The target is a galectin from a teleost fish.

Target sequence: GYLVRSQSVLQLKPDSGPLSPPVTTWQCQWFQIDLGCDEDDLALHFNPRFNDDTDGTVLVCNSKIAGCWGDEKREIHNPLQRGSTFKIVLKLTGDMFEVEMPDGQEIQFPNREGLDVITYIRIKGDLKLTSFKIY

Starting nanobody (VHH), numbered sequentially along the chain: EVQLVESGGGLVQAGGSLRLFCAASGFTFDILRDAWLRQAPGKRREWVALIKASGKTRYAKSVKDRFTISRDNAKNTVSLQMNSLKPEDTAIYFCAKRLFNPFRRKRSWGQGTQVTVSS

Predicted complex (target, then binder):
Amino acid sequence: GYLVRSQSVLQLKPDSGPLSPPVTTWQCQWFQIDLGCDEDDLALHFNPRFNDDTDGTVLVCNSKIAGCWGDEKREIHNPLQRGSTFKIVLKLTGDMFEVEMPDGQEIQFPNREGLDVITYIRIKGDLKLTSFKIY
Amino acid sequence: EVQLVESGGGLVQAGGSLRLFCAASGFTFDILRDAWLRQAPGKRREWVALIKASGKTRYAKSVKDRFTISRDNAKNTVSLQMNSLKPEDTAIYFCAKRLFNPFRRKRSWGQGTQVTVSS
Repeated sequence: GYLVRSQSVLQLKPDSGPLSPPVTTWQCQWFQIDLGCDEDDLALHFNPRFNDDTDGTVLVCNSKIAGCWGDEKREIHNPLQRGSTFKIVLKLTGDMFEVEMPDGQEIQFPNREGLDVITYIRIKGDLKLTSFKIY
Repeated sequence: EVQLVESGGGLVQAGGSLRLFCAASGFTFDILRDAWLRQAPGKRREWVALIKASGKTRYAKSVKDRFTISRDNAKNTVSLQMNSLKPEDTAIYFCAKRLFNPFRRKRSWGQGTQVTVSS
């Protein structure tokens, strides 16, 4: 099984296939990285959005406990650019998640359920994953 | 298949107390976590309290220090002691279990029990 204790490095690359719609990074509206135990228990839901109804370009963090979403944490500064390759590092340091963005911004999000290990990872959205490393 | 039944709800004055119970029936797998959720009219369902297999507990900020989740393994029940109740605690309360299940099929919650807190 997959276990995340202290650090996980997730490297993401936009779809580089210009001749293969239906999705390119210029058309990506959002993507998400979920870390948890299963689809109903997510300690971190990291959801960069590029066309959010309220905030436009925004980074949204949340948790899901027993199928119930918590309160969103919104970071208005989203340094991700459609059509570019970028690297995102997600770290679990006990009571906090730290998400390291390409521009050096670090987003902190509390480990609300108090999970000691991550056994479930889901990546969704219009995105091509070119590298995925777990430490 | 596990079925969950919540009980103990009712009408109570603000400042009062209630204890909710969650009973499990049917064949059970190892329980990884028990939780209480609630849903007020017109609002999203939210988690309230949880207790992990280890016995560690977590609480939503809105109920911390007022609510206590506990487990009685002899009776196969989980309870939620609710003290210093406020009108905003009015909701249907549900219990949920996270089970170790090799088929990854599970029930989320029961039918719920109504708690109404009057001013």

All structures and outcomes here were computed, not measured, and real binding may differ.

## Trial 1: L50Y/R58W

The starting nanobody, serving as the parent sequence, received L50Y/R58W in CDR2. Its Leu50 lay against target Ile65 and Glu113, while Arg58 only grazed the target around Arg112. Introduced into this binder, the pair was a large setback for predicted binding. No reliable pose emerged. Crowding was a possible cause, but neither replacement could be blamed individually.

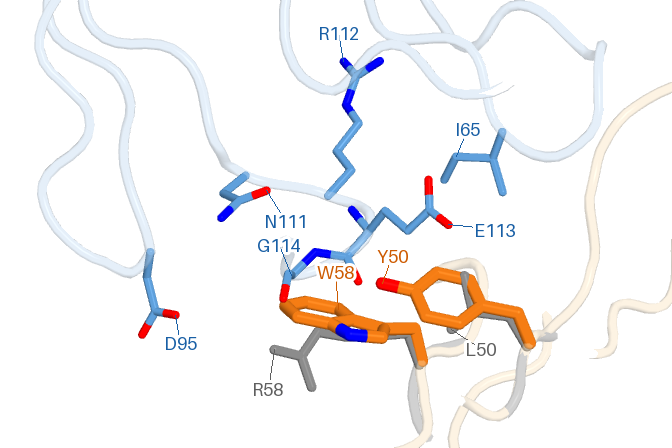
L50Y/R58W laid onto the parent pose near target Ile65, Arg112 and Glu113, with old side chains gray, new ones orange and target residues blue. The close-ups each come from a single predicted structure, whose polar contacts are dashed; the text follows the consensus of the predictions, so the two can differ.

## Trial 2: R33Y

R33Y replaced a CDR1 arginine that formed salt bridges with target Asp41 and Glu113. What it did, basically, was leave predicted binding as it was. Tyr33 contacted target Asp41 and Ala66, hydrogen-bonding to the former and to the backbone of the latter. These gains may have offset the lost salt bridges, and the parent sequence stayed.

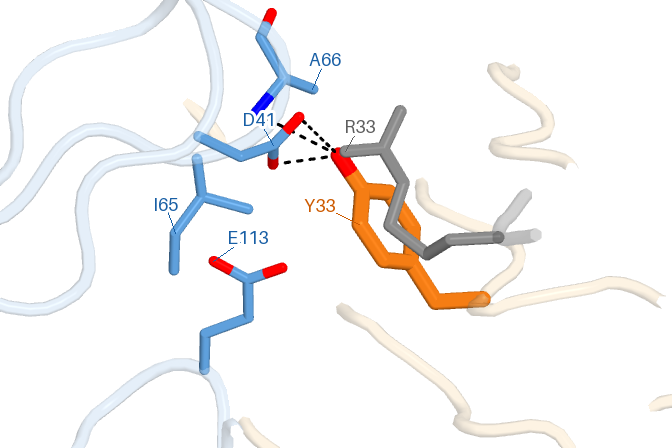
R33Y beside target Asp41, Ile65, Ala66 and Glu113.

## Trial 3: R33F/R98H

R33F/R98H changed both binder arginines paired with target Asp41; Arg98, in CDR3, also touched target Cys37. Predicted binding afterward was sharply reduced, and the pair was dropped. The binder could not be placed with confidence, perhaps because phenylalanine and a mostly uncharged histidine served that acidic patch poorly.

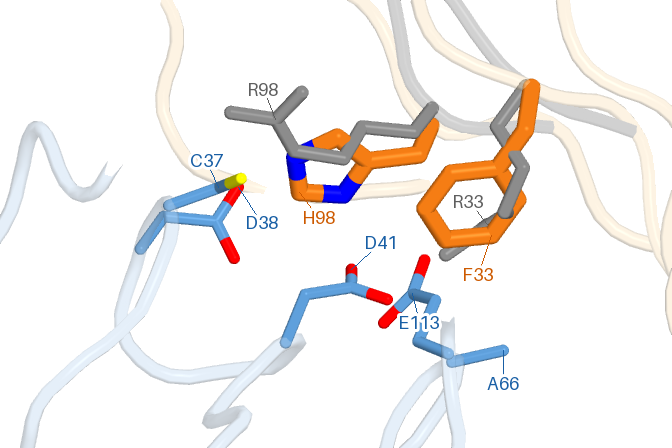
R33F/R98H laid onto the parent pose near target Cys37, Asp41 and Glu113.

## Trial 4: R33N

R33N put a short amide in place of the arginine bridging target Asp41 and Glu113. Taken on its own, it appeared to strongly disfavor predicted binding and was discarded. The pose was uncertain. Asparagine probably offered neither arginine's charge nor the reach that arginine and tyrosine share.

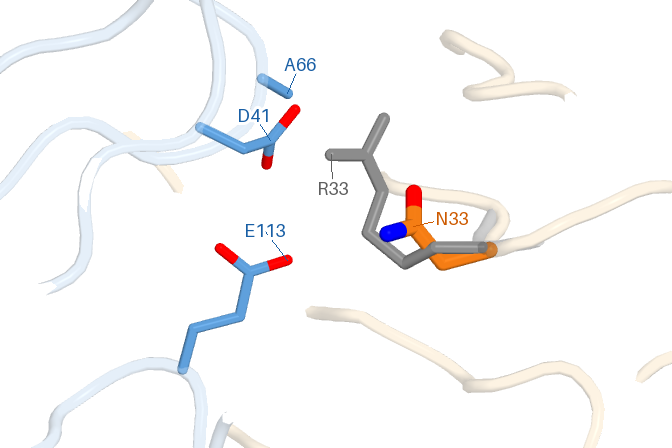
R33N laid onto the parent pose near target Asp41, Ala66 and Glu113.

## Trial 5: L50K/K52S

L50K/K52S altered the CDR2 leucine resting on target Ile65 and Glu113, and the lysine hydrogen-bonded to the backbone of target Gly114. For this variant, the expected strength of binding shrank greatly, so the parent sequence stood. No dependable pose was found. Burying a charge beside Ile65 could have been costly, as could shortening residue 52.

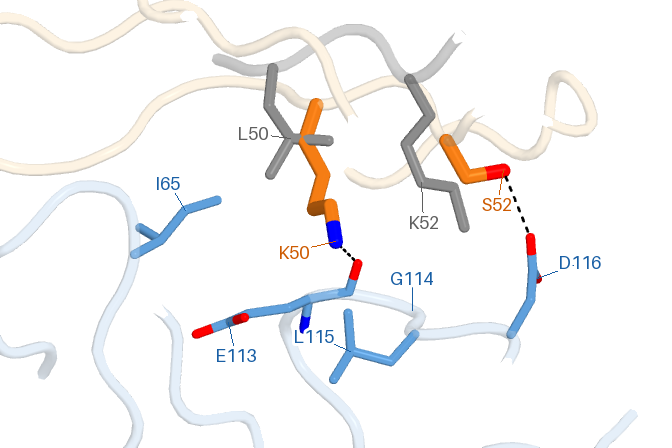
L50K/K52S near target Ile65, Glu113 and Gly114.

## Trial 6: R58Q/R98K

R58Q/R98K exchanged the binder's loosely engaged Arg58 and its Arg98, a partner of target Asp41 and Cys37. Introduced together, they were a neutral change for predicted binding and were not kept. In a shifted pose, Gln58 met target Arg112, and Lys98 formed salt bridges with target Asp38 and Asp41. Lysine plausibly preserved the charge this patch needed.

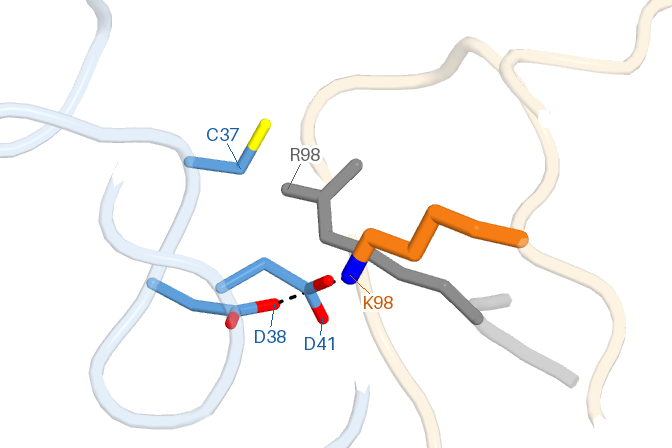
R98K beside target Cys37, Asp38 and Asp41.

## Trial 7: R58N

R58N shortened the CDR2 side chain that brushed target Asp95 and Arg112 through Gly114. It basically left modelled binding unchanged and was set aside. Asn58 touched target Arg112 and hydrogen-bonded to its backbone, but binder Lys52 lost its bond to target Gly114. Gains and losses across the interface seemed to cancel.

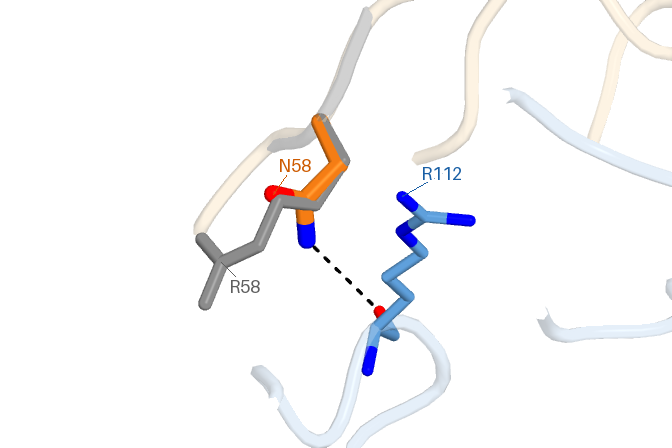
R58N beside target Arg112, with the old binder laid onto the new pose.

## Trial 8: R58E

R58E reversed the charge of the same binder arginine, which skimmed target Arg112. Predicted binding afterward was improved, and the variant became the parent sequence.

Glu58 settled against Arg112 and the pose shifted. Binder Leu32, Trp47 and Leu50 gained contacts with target Leu115, Gly70 and Arg112, respectively. Removing the positive charge seemed insufficient, given the variants carrying asparagine or glutamine. Attraction to Arg112 may have helped, although no salt bridge to it appeared.

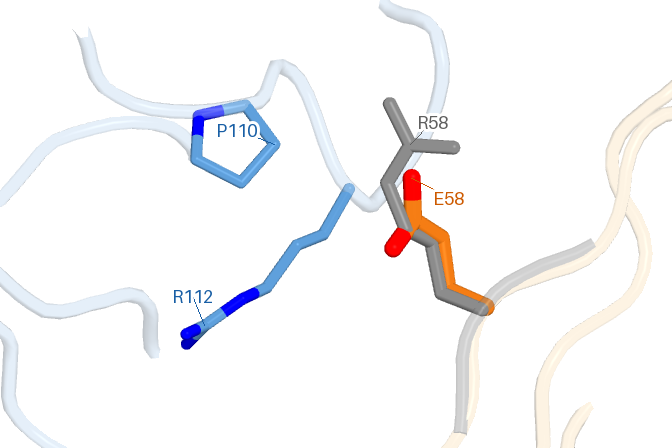
R58E beside target Pro110 and Arg112, with the old binder laid onto the new pose.

## Trial 9: L32Y

L32Y enlarged the CDR1 leucine now lying against target Glu113 and Leu115. Taken on its own, it appeared to disfavor computed binding and was not retained. Tyr32 still met Leu115 and hydrogen-bonded to its backbone, but neither it nor binder Arg33 packed against Glu113 any longer. The new bond probably did not repay that loss.

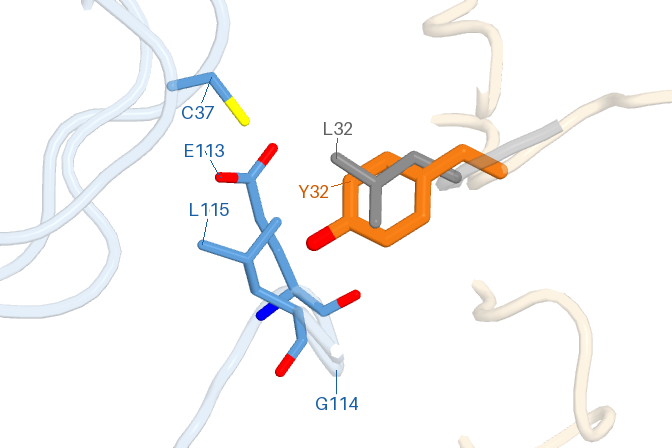
L32Y near target Cys37, Glu113 and Leu115.

## Trial 10: A35F/P102W

A35F/P102W replaced a CDR1 alanine that scarcely reached target Ile65 and a CDR3 proline resting on target Thr119. For this variant, the predicted strength of binding fell steeply, and the parent sequence remained. Without a trustworthy pose, contacts could not explain the result; added bulk or an altered loop shape were both possible causes.

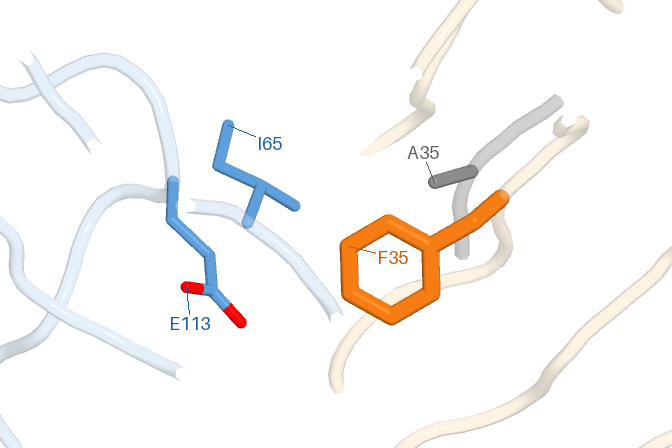
A35F near target Ile65 and Glu113.

## Trial 11: R33W/L50W

R33W/L50W replaced binder Arg33, paired with target Asp41 and Glu113, and binder Leu50, which touched target Ile65 and Arg112. Introduced into this binder, the tryptophans were a major setback for expected binding and were rejected. No convincing pose formed, possibly because two such large rings could not fit near Ile65.

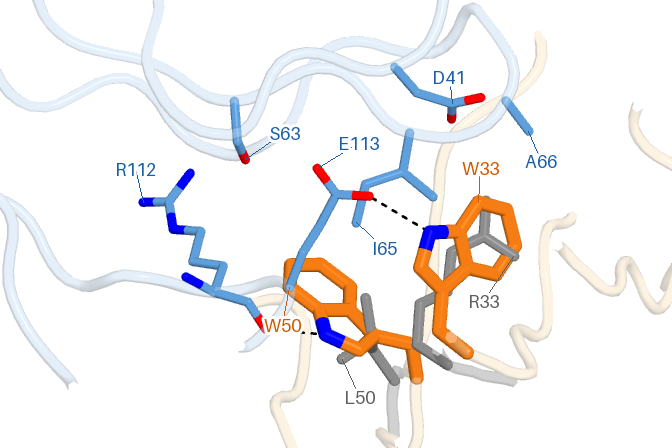
R33W/L50W near target Asp41, Ile65, Arg112 and Glu113.

## Trial 12: R33Y with Glu58

R33Y again removed the binder's salt bridges from position 33 to target Asp41 and Glu113, now in a parent sequence carrying Glu58. What it did was greatly boost predicted binding, and it was carried forward.

Tyr33 hydrogen-bonded to target Asp41 and the Ala66 backbone, as in trial 2, but now also lay against target Ile65 and Glu113. The shift that accompanied R58E may have seated the ring better. A replacement that is neutral in one background can therefore be worth retesting in another.

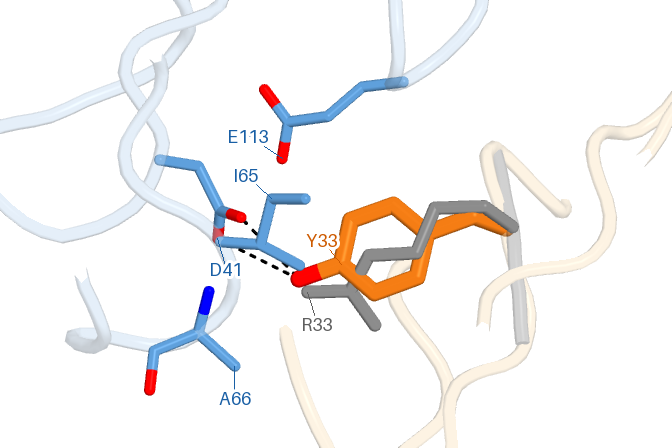
R33Y among target Asp41, Ile65, Ala66 and Glu113.

## Trial 13: K52Q/E58Y

K52Q/E58Y changed two CDR2 residues. Lys52 hydrogen-bonded to the backbone of target Asn111 and lay along Arg112 through Gly114, while Glu58 touched target Arg112. Modelled binding afterward was improved, and both replacements entered the parent sequence.

Gln52 bonded to the backbones of both Asn111 and Arg112, and Tyr58 covered target Pro110 as well as Arg112. Either the extra bond or the broader packing could have been responsible. A negative charge at position 58 was evidently not essential.

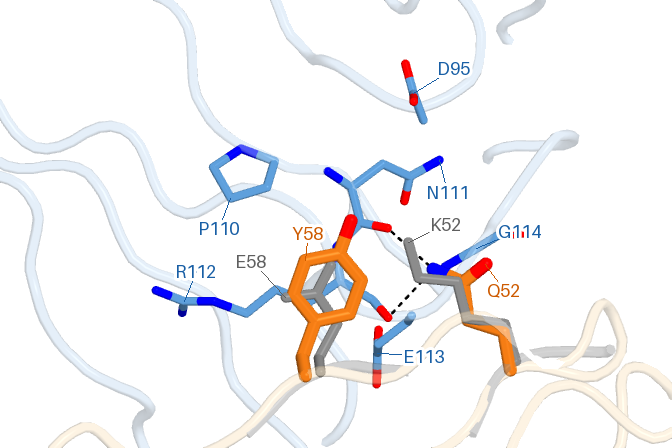
K52Q/E58Y along target Pro110 through Gly114.

## Trial 14: R107K

R107K replaced a CDR3 arginine that formed a salt bridge with target Asp41 and touched target Ala66. Taken on its own, it appeared neutral for predicted binding and was not adopted. Lys107 kept the Ala66 contact and paired with target Asp40 instead, while binder Trp109 lost touch with Ala66. One salt bridge seemed to substitute for another.

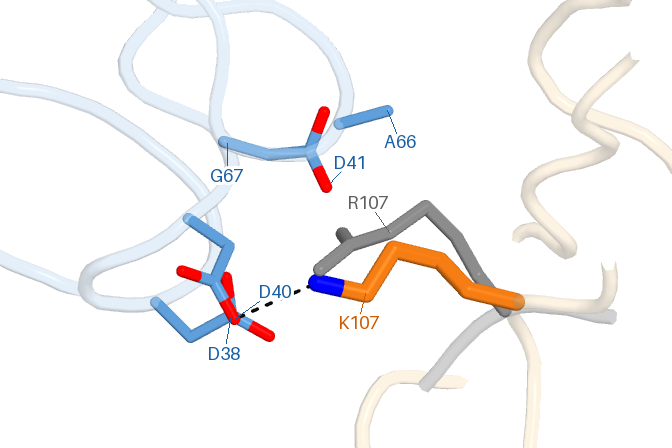
R107K near target Asp40, Asp41 and Ala66.

## Trial 15: L32D/R98Y

L32D/R98Y altered the CDR1 leucine against target Glu113 and Leu115, and the CDR3 arginine paired with target Asp38 and Asp41. For this variant, the computed strength of binding shrank severely, and it was discarded.

Asp32 only brushed Glu113, and Tyr98 touched target Cys37 and Asp41 without salt bridges. Lost hydrophobic contact and a more negative binder facing an acidic surface were both likely costs, though the two replacements could not be separated.

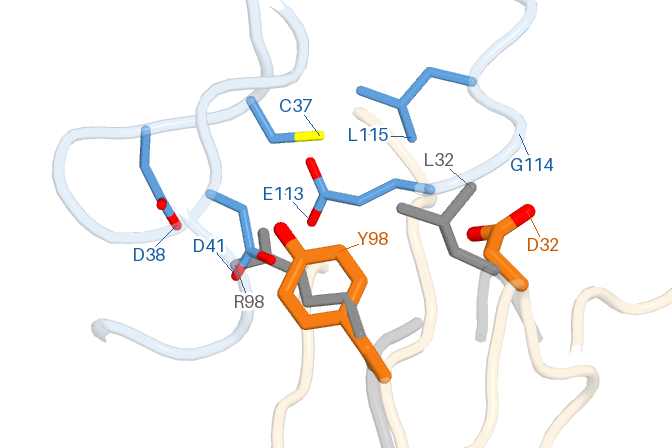
L32D/R98Y near target Asp38, Asp41, Glu113 and Leu115.

## Trial 16: Y58F

Y58F removed the hydroxyl from the CDR2 ring lying on target Pro110 and Arg112. Introduced into this binder, it was a neutral change for predicted binding, so Tyr58 stayed. Phe58 made the same contacts, suggesting that the hydroxyl contributed little.

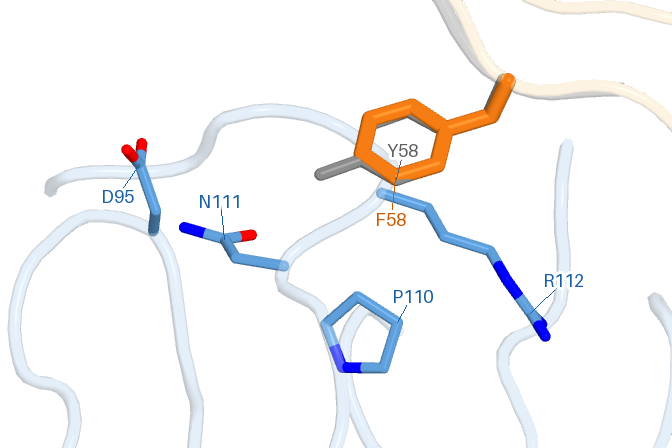
Y58F beside target Pro110 and Arg112.

## What the predictions favor

The best design carried R33Y/K52Q/R58Y relative to the start and was predicted to bind far better, with a confidently modelled interface.

Final sequence: EVQLVESGGGLVQAGGSLRLFCAASGFTFDILYDAWLRQAPGKRREWVALIQASGKTYYAKSVKDRFTISRDNAKNTVSLQMNSLKPEDTAIYFCAKRLFNPFRRKRSWGQGTQVTVSS

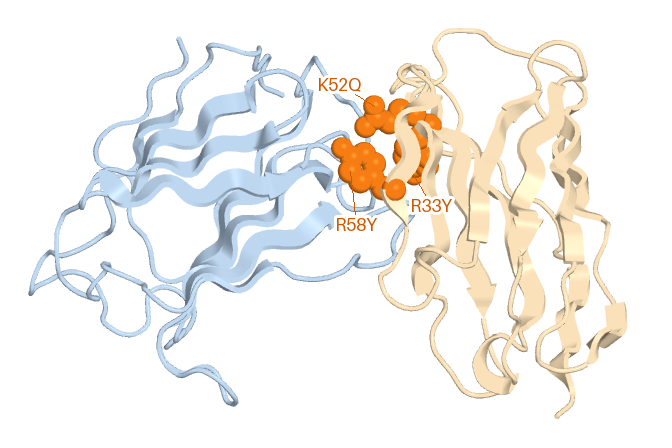
The final complex, with the target pale blue, the binder pale orange and the R33Y/K52Q/R58Y side chains as orange spheres.

Facing target Asp38, Asp40 and Asp41, the predictions favored positive side chains at binder positions 98 and 107, where lysine appeared able to stand in for arginine. Position 33 called for a long side chain able to bond to Asp41. Once the pose had shifted, tyrosine did best, also reaching target Ile65, Ala66 and Glu113.

Along target Pro110 through Gly114, the favored combination was glutamine at binder position 52, bonding to the backbone, and an aromatic ring at 58. Binder Leu32 and Leu50 supplied moderately sized hydrophobic contacts with target Leu115 and Ile65, respectively. Framework Leu37, Arg45 and Trp47 lay against the target loop from Ile65 to Gly70, but were never varied.

The predictions argued against asparagine at binder position 33 and tyrosine at 32. On the less specific evidence of paired replacements, they also discouraged an acid at 32, large rings or lysine at 50, added bulk at 35 and 102, and loss of the positive charge at 98.